# Designing a minibinder against a phage protein

A phenylalanine sits in a loop of our target, a phage protein, among other aromatic rings and near a strand rich in charged residues. We edit a 70-residue helical minibinder against this surface. All structures here are generated by a model, and their effects on binding are predicted, not measured.

Target: MTETTQNTDNLLDLTKITEPFDLATALHYMKENGEFIRCKNASNDFYMYRDVQKRPVVINGRRQFKDVETVWAFNQWGGTTTTINVTDLFNQEFYIMKFDAEGNPNWADPSSEHRE

Starting binder: SALRALERLARIPGIGENPDFRRFARRFRDRLRGVPGDYSLAAIHRVFRESVEKGLSPEEALELLRRYRQ

Co-folded model of the target and the binder:
Amino acid sequence: MTETTQNTDNLLDLTKITEPFDLATALHYMKENGEFIRCKNASNDFYMYRDVQKRPVVINGRRQFKDVETVWAFNQWGGTTTTINVTDLFNQEFYIMKFDAEGNPNWADPSSEHRE
Amino acid sequence: SALRALERLARIPGIGENPDFRRFARRFRDRLRGVPGDYSLAAIHRVFRESVEKGLSPEEALELLRRYRQ
């Protein structure tokens, strides 16, 4: 990885991401690059992404719109949550989540693609 | 195509149900008709998120998307 953080105008070159990566890198890819991040271990397999909505709020008696950011997590059994247990994140390896041509999650084992 | 990338993004669980995404997609789809090139899910996802955050017009969103062309 270069010393500079990714330029927000540049896409990640996924052909250069051949190894799993740590949580800090995963959060950066989600936040800045728009990526979908997979976490897989012996007990768990899920992916995450950053979503944004404009929500009306009342501040000082005035209605305003505020950006509300959430991180969604989806598991391989169809479960969804915006509450992620930190023990599912610590000391884990992360991968770019892949989707097929129709947008369906591809739950194939990512480690076989990253052994090298 | 750009339209295919938008349709792929729309199928990602959660995204298609986001009312801001639905609004974005309705406005943006017409601008993508006939736009060639391959665009990653991440590219169209970033364009969507920035469009919501910055209030981009469909034309501005298209200019942004073109910078992310593979």

The phenylalanine is target F36, and the site also includes Y49, the R50–K54 stretch and the F99–G103 loop. Each mutant is made from, and compared with, the working design, meaning the best so far.

## D20->R + R67->K

Binder D20, in helix 2, packs against target Q53 and K54 and hydrogen-bonds to the K54 backbone. Binder R67 makes no steady contact. With both edits applied, predicted binding is greatly reduced, and no reliable pose emerges. Arginine may lose that bond and repel K54, though neither edit is tested alone.

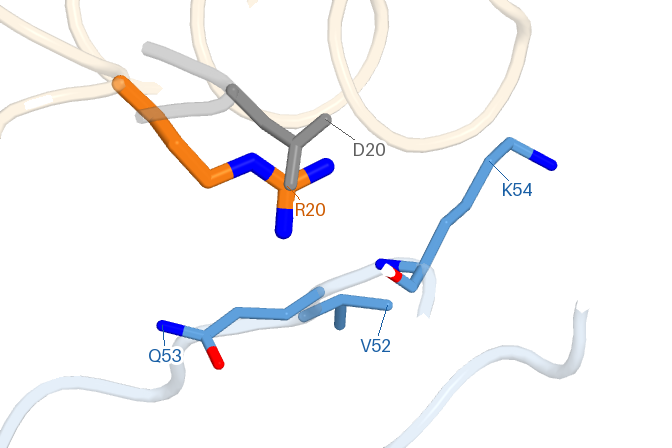
D20->R near target V52, Q53 and K54, with the old side chain gray, the new one orange and target residues blue. In every panel, a dashed line is a polar contact in that particular model; the discussion ignores those that don't recur across predictions.

## V52->G + E53->D

In helix 3, binder V52 packs against target K54 and bonds to it through its backbone, while binder E53 forms a salt bridge with target R50. This mutant is classed as lowering predicted affinity. Glycine only grazes K54, and the shorter aspartate loses the bridge and lies near the like-charged target D67. Both changes plausibly loosen helix 3.

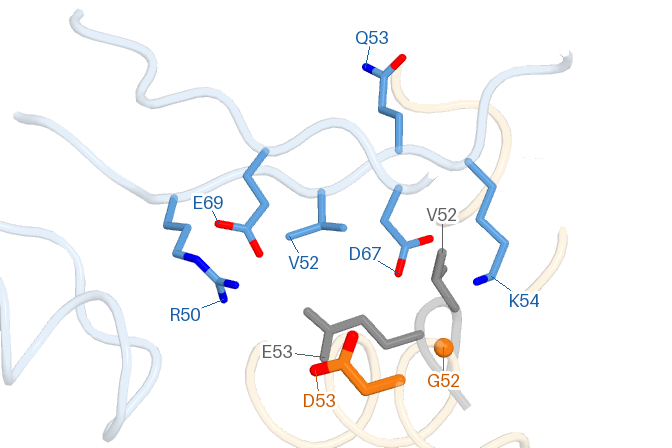
V52->G + E53->D near target R50, K54 and D67.

## P19->Q + D20->A + A42->Y

Binder P19 brushes target Q53, D20 holds the target K54 backbone, and A42 rests on target E35. Given these edits, the model expects sharply diminished binding and cannot place the binder with confidence. Alanine cannot make the side-chain bond of D20, and tyrosine may be too bulky beside E35.

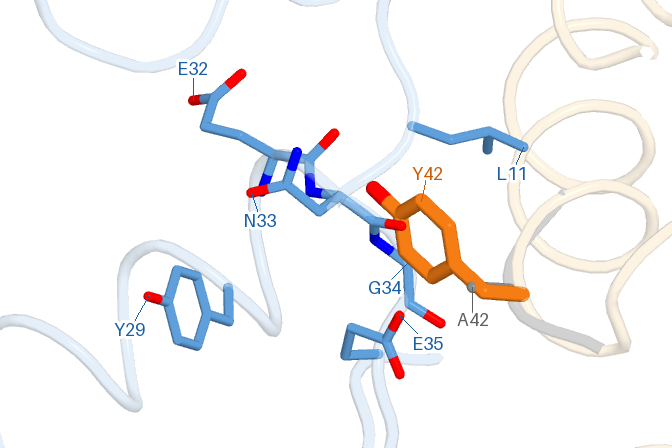
A42->Y overlaid on the earlier pose, near target N33, G34 and E35.

## R8->A + L41->P

Binder R8, in helix 1, hydrogen-bonds to the backbone of target F99, D100 and A101, and binder L41 packs against F99. Our model estimates a large loss of binding, with no dependable pose. Alanine gives up the arginine's hydrogen-bond donors, and proline may distort helix 3.

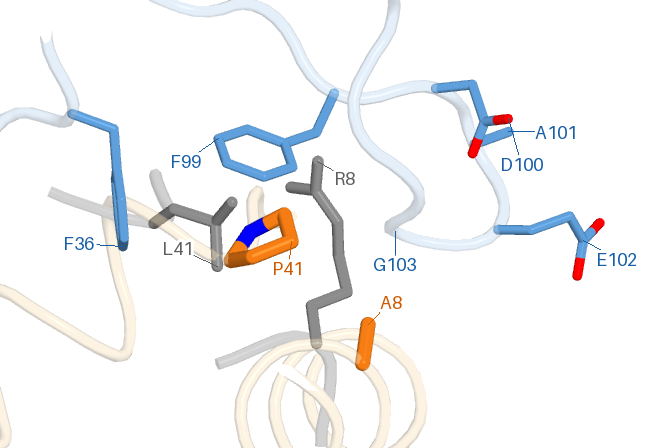
R8->A + L41->P near target F36 and F99–G103.

## P19->E + G34->A + R49->Q

Binder P19 skims target Q53, and binder G34 has no steady partner. Binder R49, in helix 3, bonds to the backbone of target M30 and K31 but sits against the positive target R50. With these edits applied, predicted binding is enhanced, and the mutant becomes the working design.

Binder Q49 hydrogen-bonds to target R50, including its backbone, so a repulsion appears to give way to a polar pairing. Binder E19 and A34 make no steady contact, but may contribute through the fold, since alanine suits a helix better than glycine.

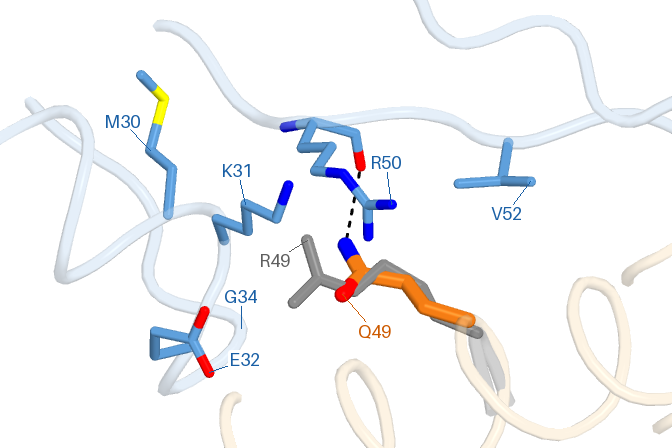
R49->Q near target M30, K31, R50 and V52.

## L41->M + R69->P

Binder L41 lies against target F99, while R69, near the binder's C-terminus, has no lasting contact. The prediction classes this pair as affinity-enhancing, and we carry both forward. M41 keeps the F99 contact, and P69 now packs against target L11. The gain may come from that added nonpolar contact, from methionine's flexible fit against a ring, or both.

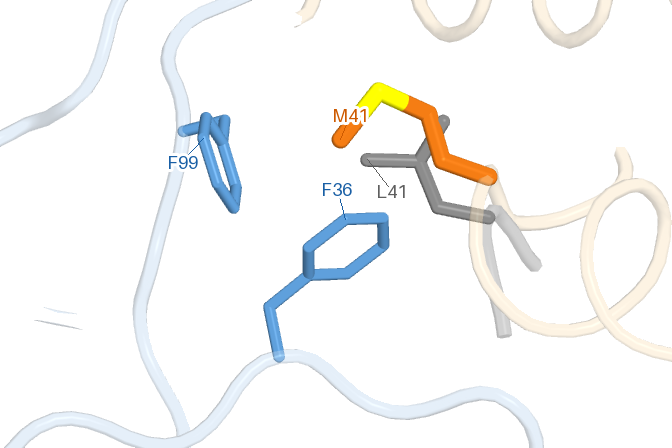
L41->M near target F36 and F99.

## R8->Y + N18->G + E53->T

Binder R8 grips the backbone of target F99–A101, loop residue N18 hydrogen-bonds to target D51 and the target V52 backbone, and E53 pairs with target R50. Given these edits, the model expects far weaker binding and finds no convincing pose. Polar anchors are replaced across the interface, so no single one can be blamed.

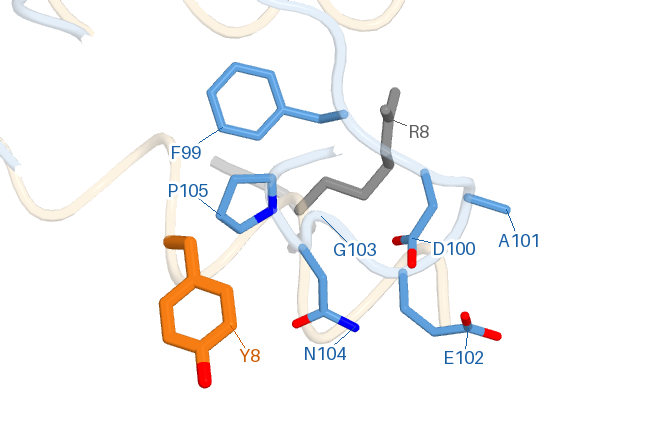
R8->Y overlaid on the earlier pose, near target F99–G103.

## P13->W + I15->Y

In the binder's first loop, P13 packs against target F74 and bonds through its backbone to target Y49, while I15 touches target F36 and Y49. Our model estimates that binding falls steeply, and the pose is uncertain. Two large rings may overcrowd this aromatic patch, and losing proline may relax the loop's shape.

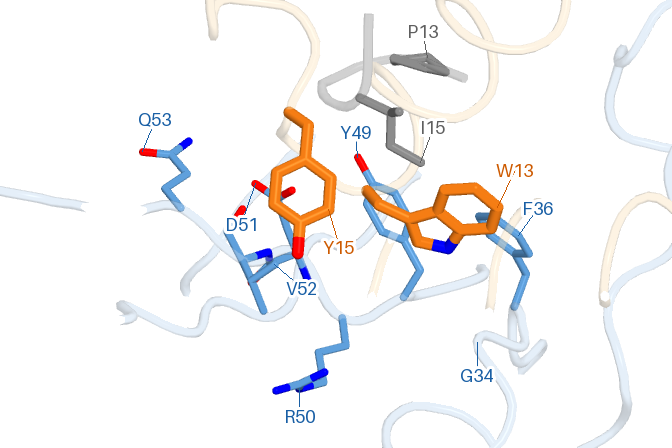
P13->W + I15->Y overlaid on the earlier pose, near target F36 and Y49.

## N18->D + Q49->I

The amides of binder N18 and Q49 hydrogen-bond to target D51 and R50, respectively. With both replaced, predicted binding is much reduced. D18 puts a negative charge beside D51, and I49 packs against target R50 and V52 without bonding to either. The amides probably fit because they bond to charged partners without bringing a charge of their own.

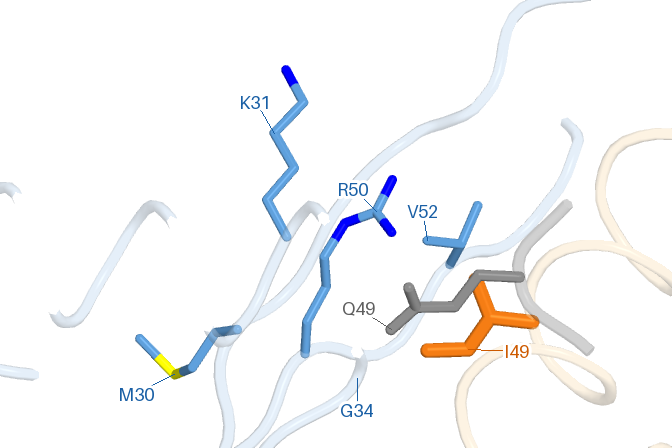
Q49->I near target R50 and V52.

## R11->I + F28->M

Binder R11, in helix 1, packs against target E102 and bonds to its backbone. Binder F28 makes no steady target contact. This mutant is classed as raising predicted affinity and becomes the working design.

Binder I11 settles against target G103, where the absence of a side chain may leave room for close packing. Elsewhere, binder M41 reaches target F36, and the I15 backbone bonds to target Y49. Binder M28 remains off the interface, so any effect it has is probably indirect.

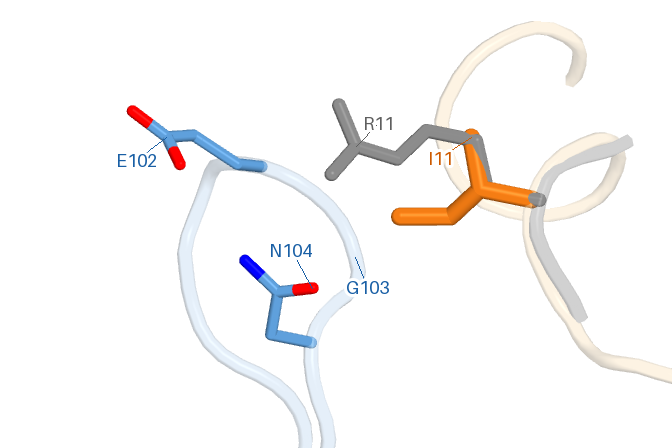
R11->I near target E102, G103 and N104.

## L9->I + Q49->K + Y68->W

Binder L9 packs against target F36, Q49 bonds to target R50, and Y68 grazes target E32. Given these edits, the model expects greatly diminished binding, with no trustworthy pose. Lysine restores a positive charge next to R50, a plausible cause, although the other edits may share the cost.

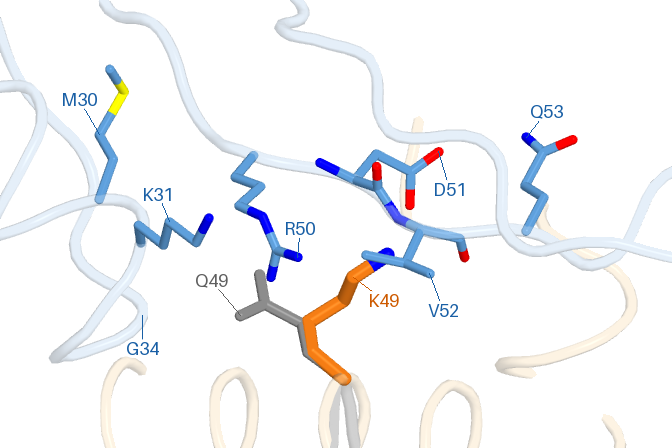
Q49->K overlaid on the earlier pose, near target R50, D51 and V52.

## I12->V + E53->D

Binder loop residue I12 touches target F36, Y49 and F99, and binder E53 bridges to target R50. Our model estimates that shortening both weakens binding. Valine no longer reaches F99. Aspartate keeps the bridge this time but again lies near target D67, so lost packing and charge repulsion may both count.

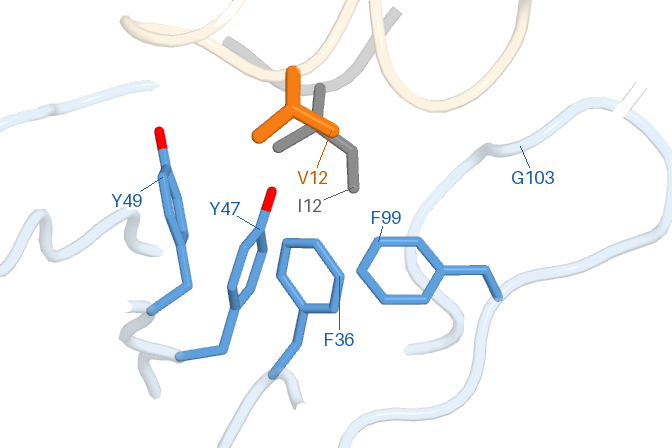
I12->V near target F36, Y49 and F99.

## L9->M + I12->K

Binder L9 rests on target F36, and I12 contacts target F36, Y49 and F99. With these edits applied, predicted binding is enhanced, and both join the working design.

M9 stays on F36. K12 keeps all three aromatic contacts and adds a hydrogen bond to the target G103 backbone, although binder R8 loses its bond to F99. Lysine may suit this spot because its hydrocarbon stem can lie along rings while its amine reaches a carbonyl.

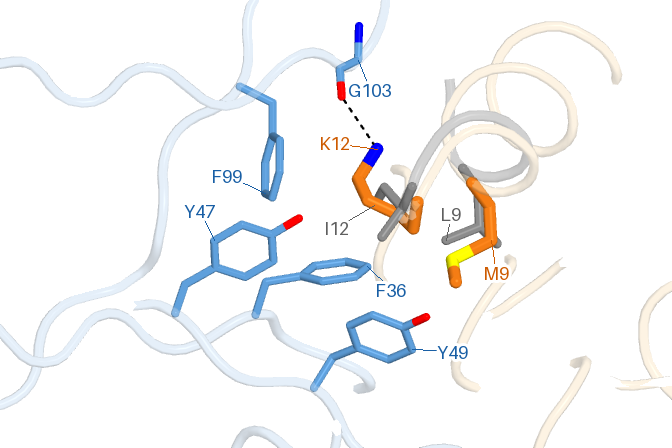
L9->M + I12->K near target F36, Y49, F99 and G103.

## M41->K + P69->L

Binder M41 packs against target F36 and F99, and P69 against target L11. The prediction classes this mutant as strongly affinity-reducing and gives no firm pose. Unlike K12, a lysine here may find no partner for its charge, and leucine may loosen the binder's tail.

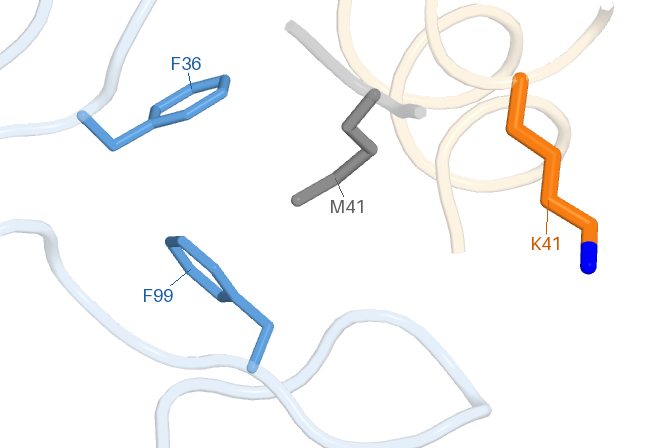
M41->K overlaid on the earlier pose, near target F36 and F99.

## M9->R + V52->E

Binder M9 touches target F36, and binder V52 lies along target V52, Q53 and K54. Given these edits, the model expects much poorer binding and cannot settle on a pose. Each puts a charge where a nonpolar side chain packed, and nearby K54 apparently does not compensate.

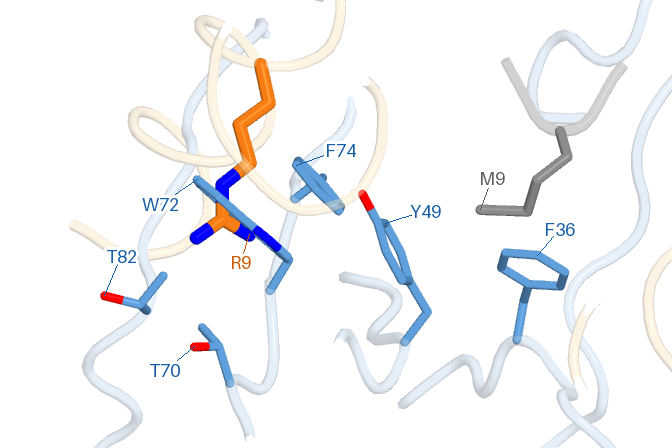
M9->R overlaid on the earlier pose, near target F36, Y49 and W72.

## K12->L + Q49->V + P69->M

Binder K12 spans the target's aromatic patch and bonds to G103, Q49 bonds to target R50, and P69 rests on target L11. Our model estimates a large drop in binding. Binder L12 retains only F36, V49 and M69 merely brush their neighbors, and R8 loses its bonds to target D100 and A101. Hydrophobicity alone seems a poor substitute for reach and hydrogen bonding.

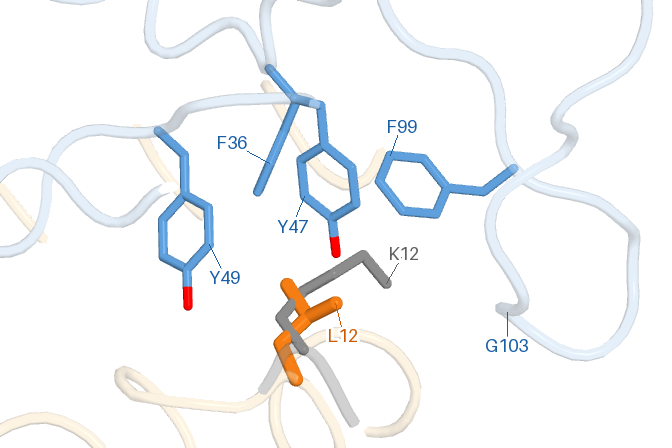
K12->L near target F36, Y49, F99 and G103.

## R8->S + N18->Q

Binder R8 bonds to the backbone of target D100 and A101, and N18 to target D51 and V52. With these edits applied, predicted binding is sharply reduced, and no pose is reliable. Both replacements are polar, but serine is probably too short, and glutamine may overshoot.

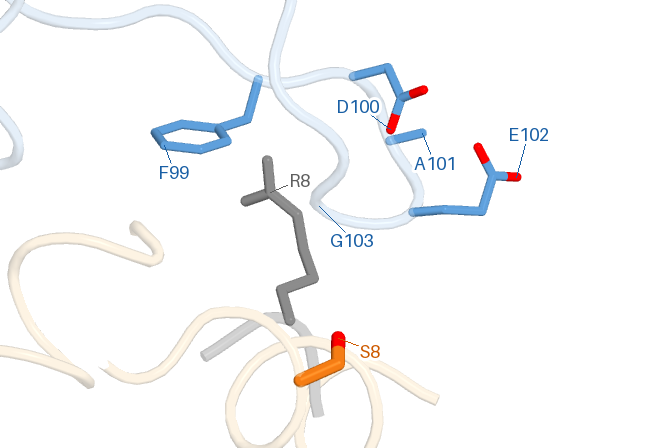
R8->S overlaid on the earlier pose, near target D100, A101 and G103.

## F48->L + R67->Y + P69->Q

Binder F48 grazes target D51 and V52, R67 grazes target L11, and P69 packs against L11. This mutant is classed as greatly lowering predicted affinity, with its placement uncertain. Such light contacts hardly explain the loss, which may involve the binder's own fold.

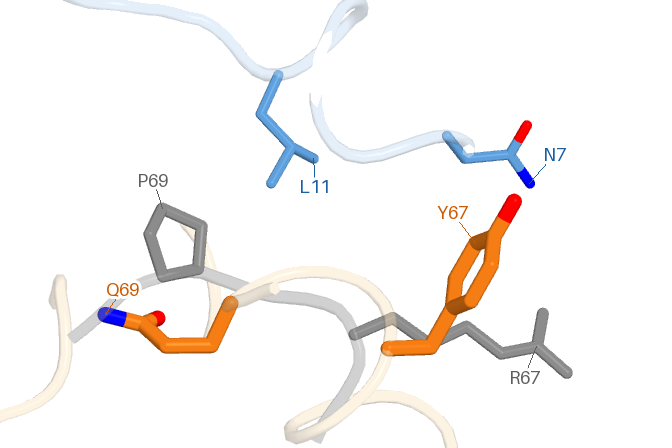
R67->Y + P69->Q overlaid on the earlier pose, near target N7 and L11.

## D20->P + E53->L

Binder D20 bonds to the target K54 backbone, and E53 bridges to target R50. Given these edits, the model expects far weaker binding and offers no confident pose. Neither replacement can make those side-chain interactions, which probably frees the binder from the target's charged strand.

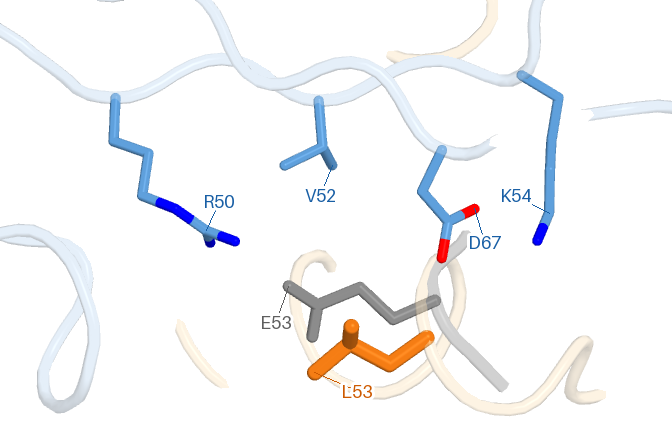
E53->L overlaid on the earlier pose, near target R50, V52, K54 and D67.

## What this target wants

The best design carries L9->M + R11->I + I12->K + P19->E + F28->M + G34->A + L41->M + R49->Q + R69->P. It is predicted to bind far better than the start, with a confidently modelled interface.

Final binder: SALRALERMAIKPGIGENEDFRRFARRMRDRLRAVPGDYSMAAIHRVFQESVEKGLSPEEALELLRRYPQ

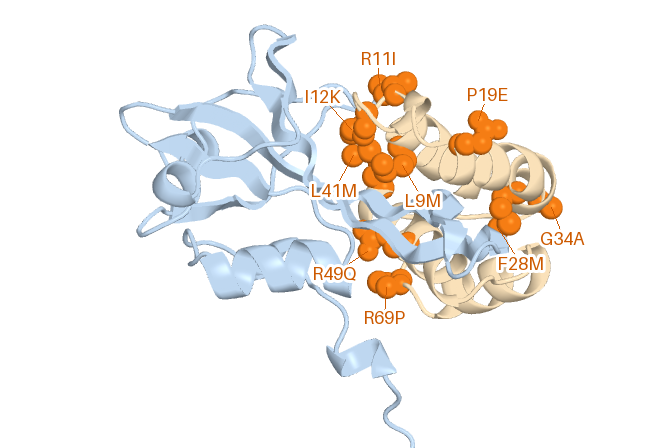
The final complex, with the target pale blue, the binder pale orange and side chains that differ from the start as orange spheres.

Edits always came in groups, so preferences at single positions are inferences. Around target F36, Y49 and F99, the predictions favor long, flexible side chains: methionine at binder positions 9 and 41, and lysine at 12, where it can reach the target G103 backbone. Binder P13 and I15 hold target Y49 through their backbones, while R8 and I11 secure the target's D100–G103 loop.

Along the target's charged strand, the predictions favor precisely placed polar groups: binder N18 for target D51, D20 for the K54 backbone, and neutral Q49 with full-length E53 for R50. Binder V52 adds nonpolar packing there, and P69 covers target L11. Binder H45 and R46 also contact the target but are never varied.

The predictions argue against like charges beside target R50, D51 or D67, bulky rings at binder 13 and 15, charges at binder 9, 41 or 52, and shortening the side chains at binder 8, 12 or 53.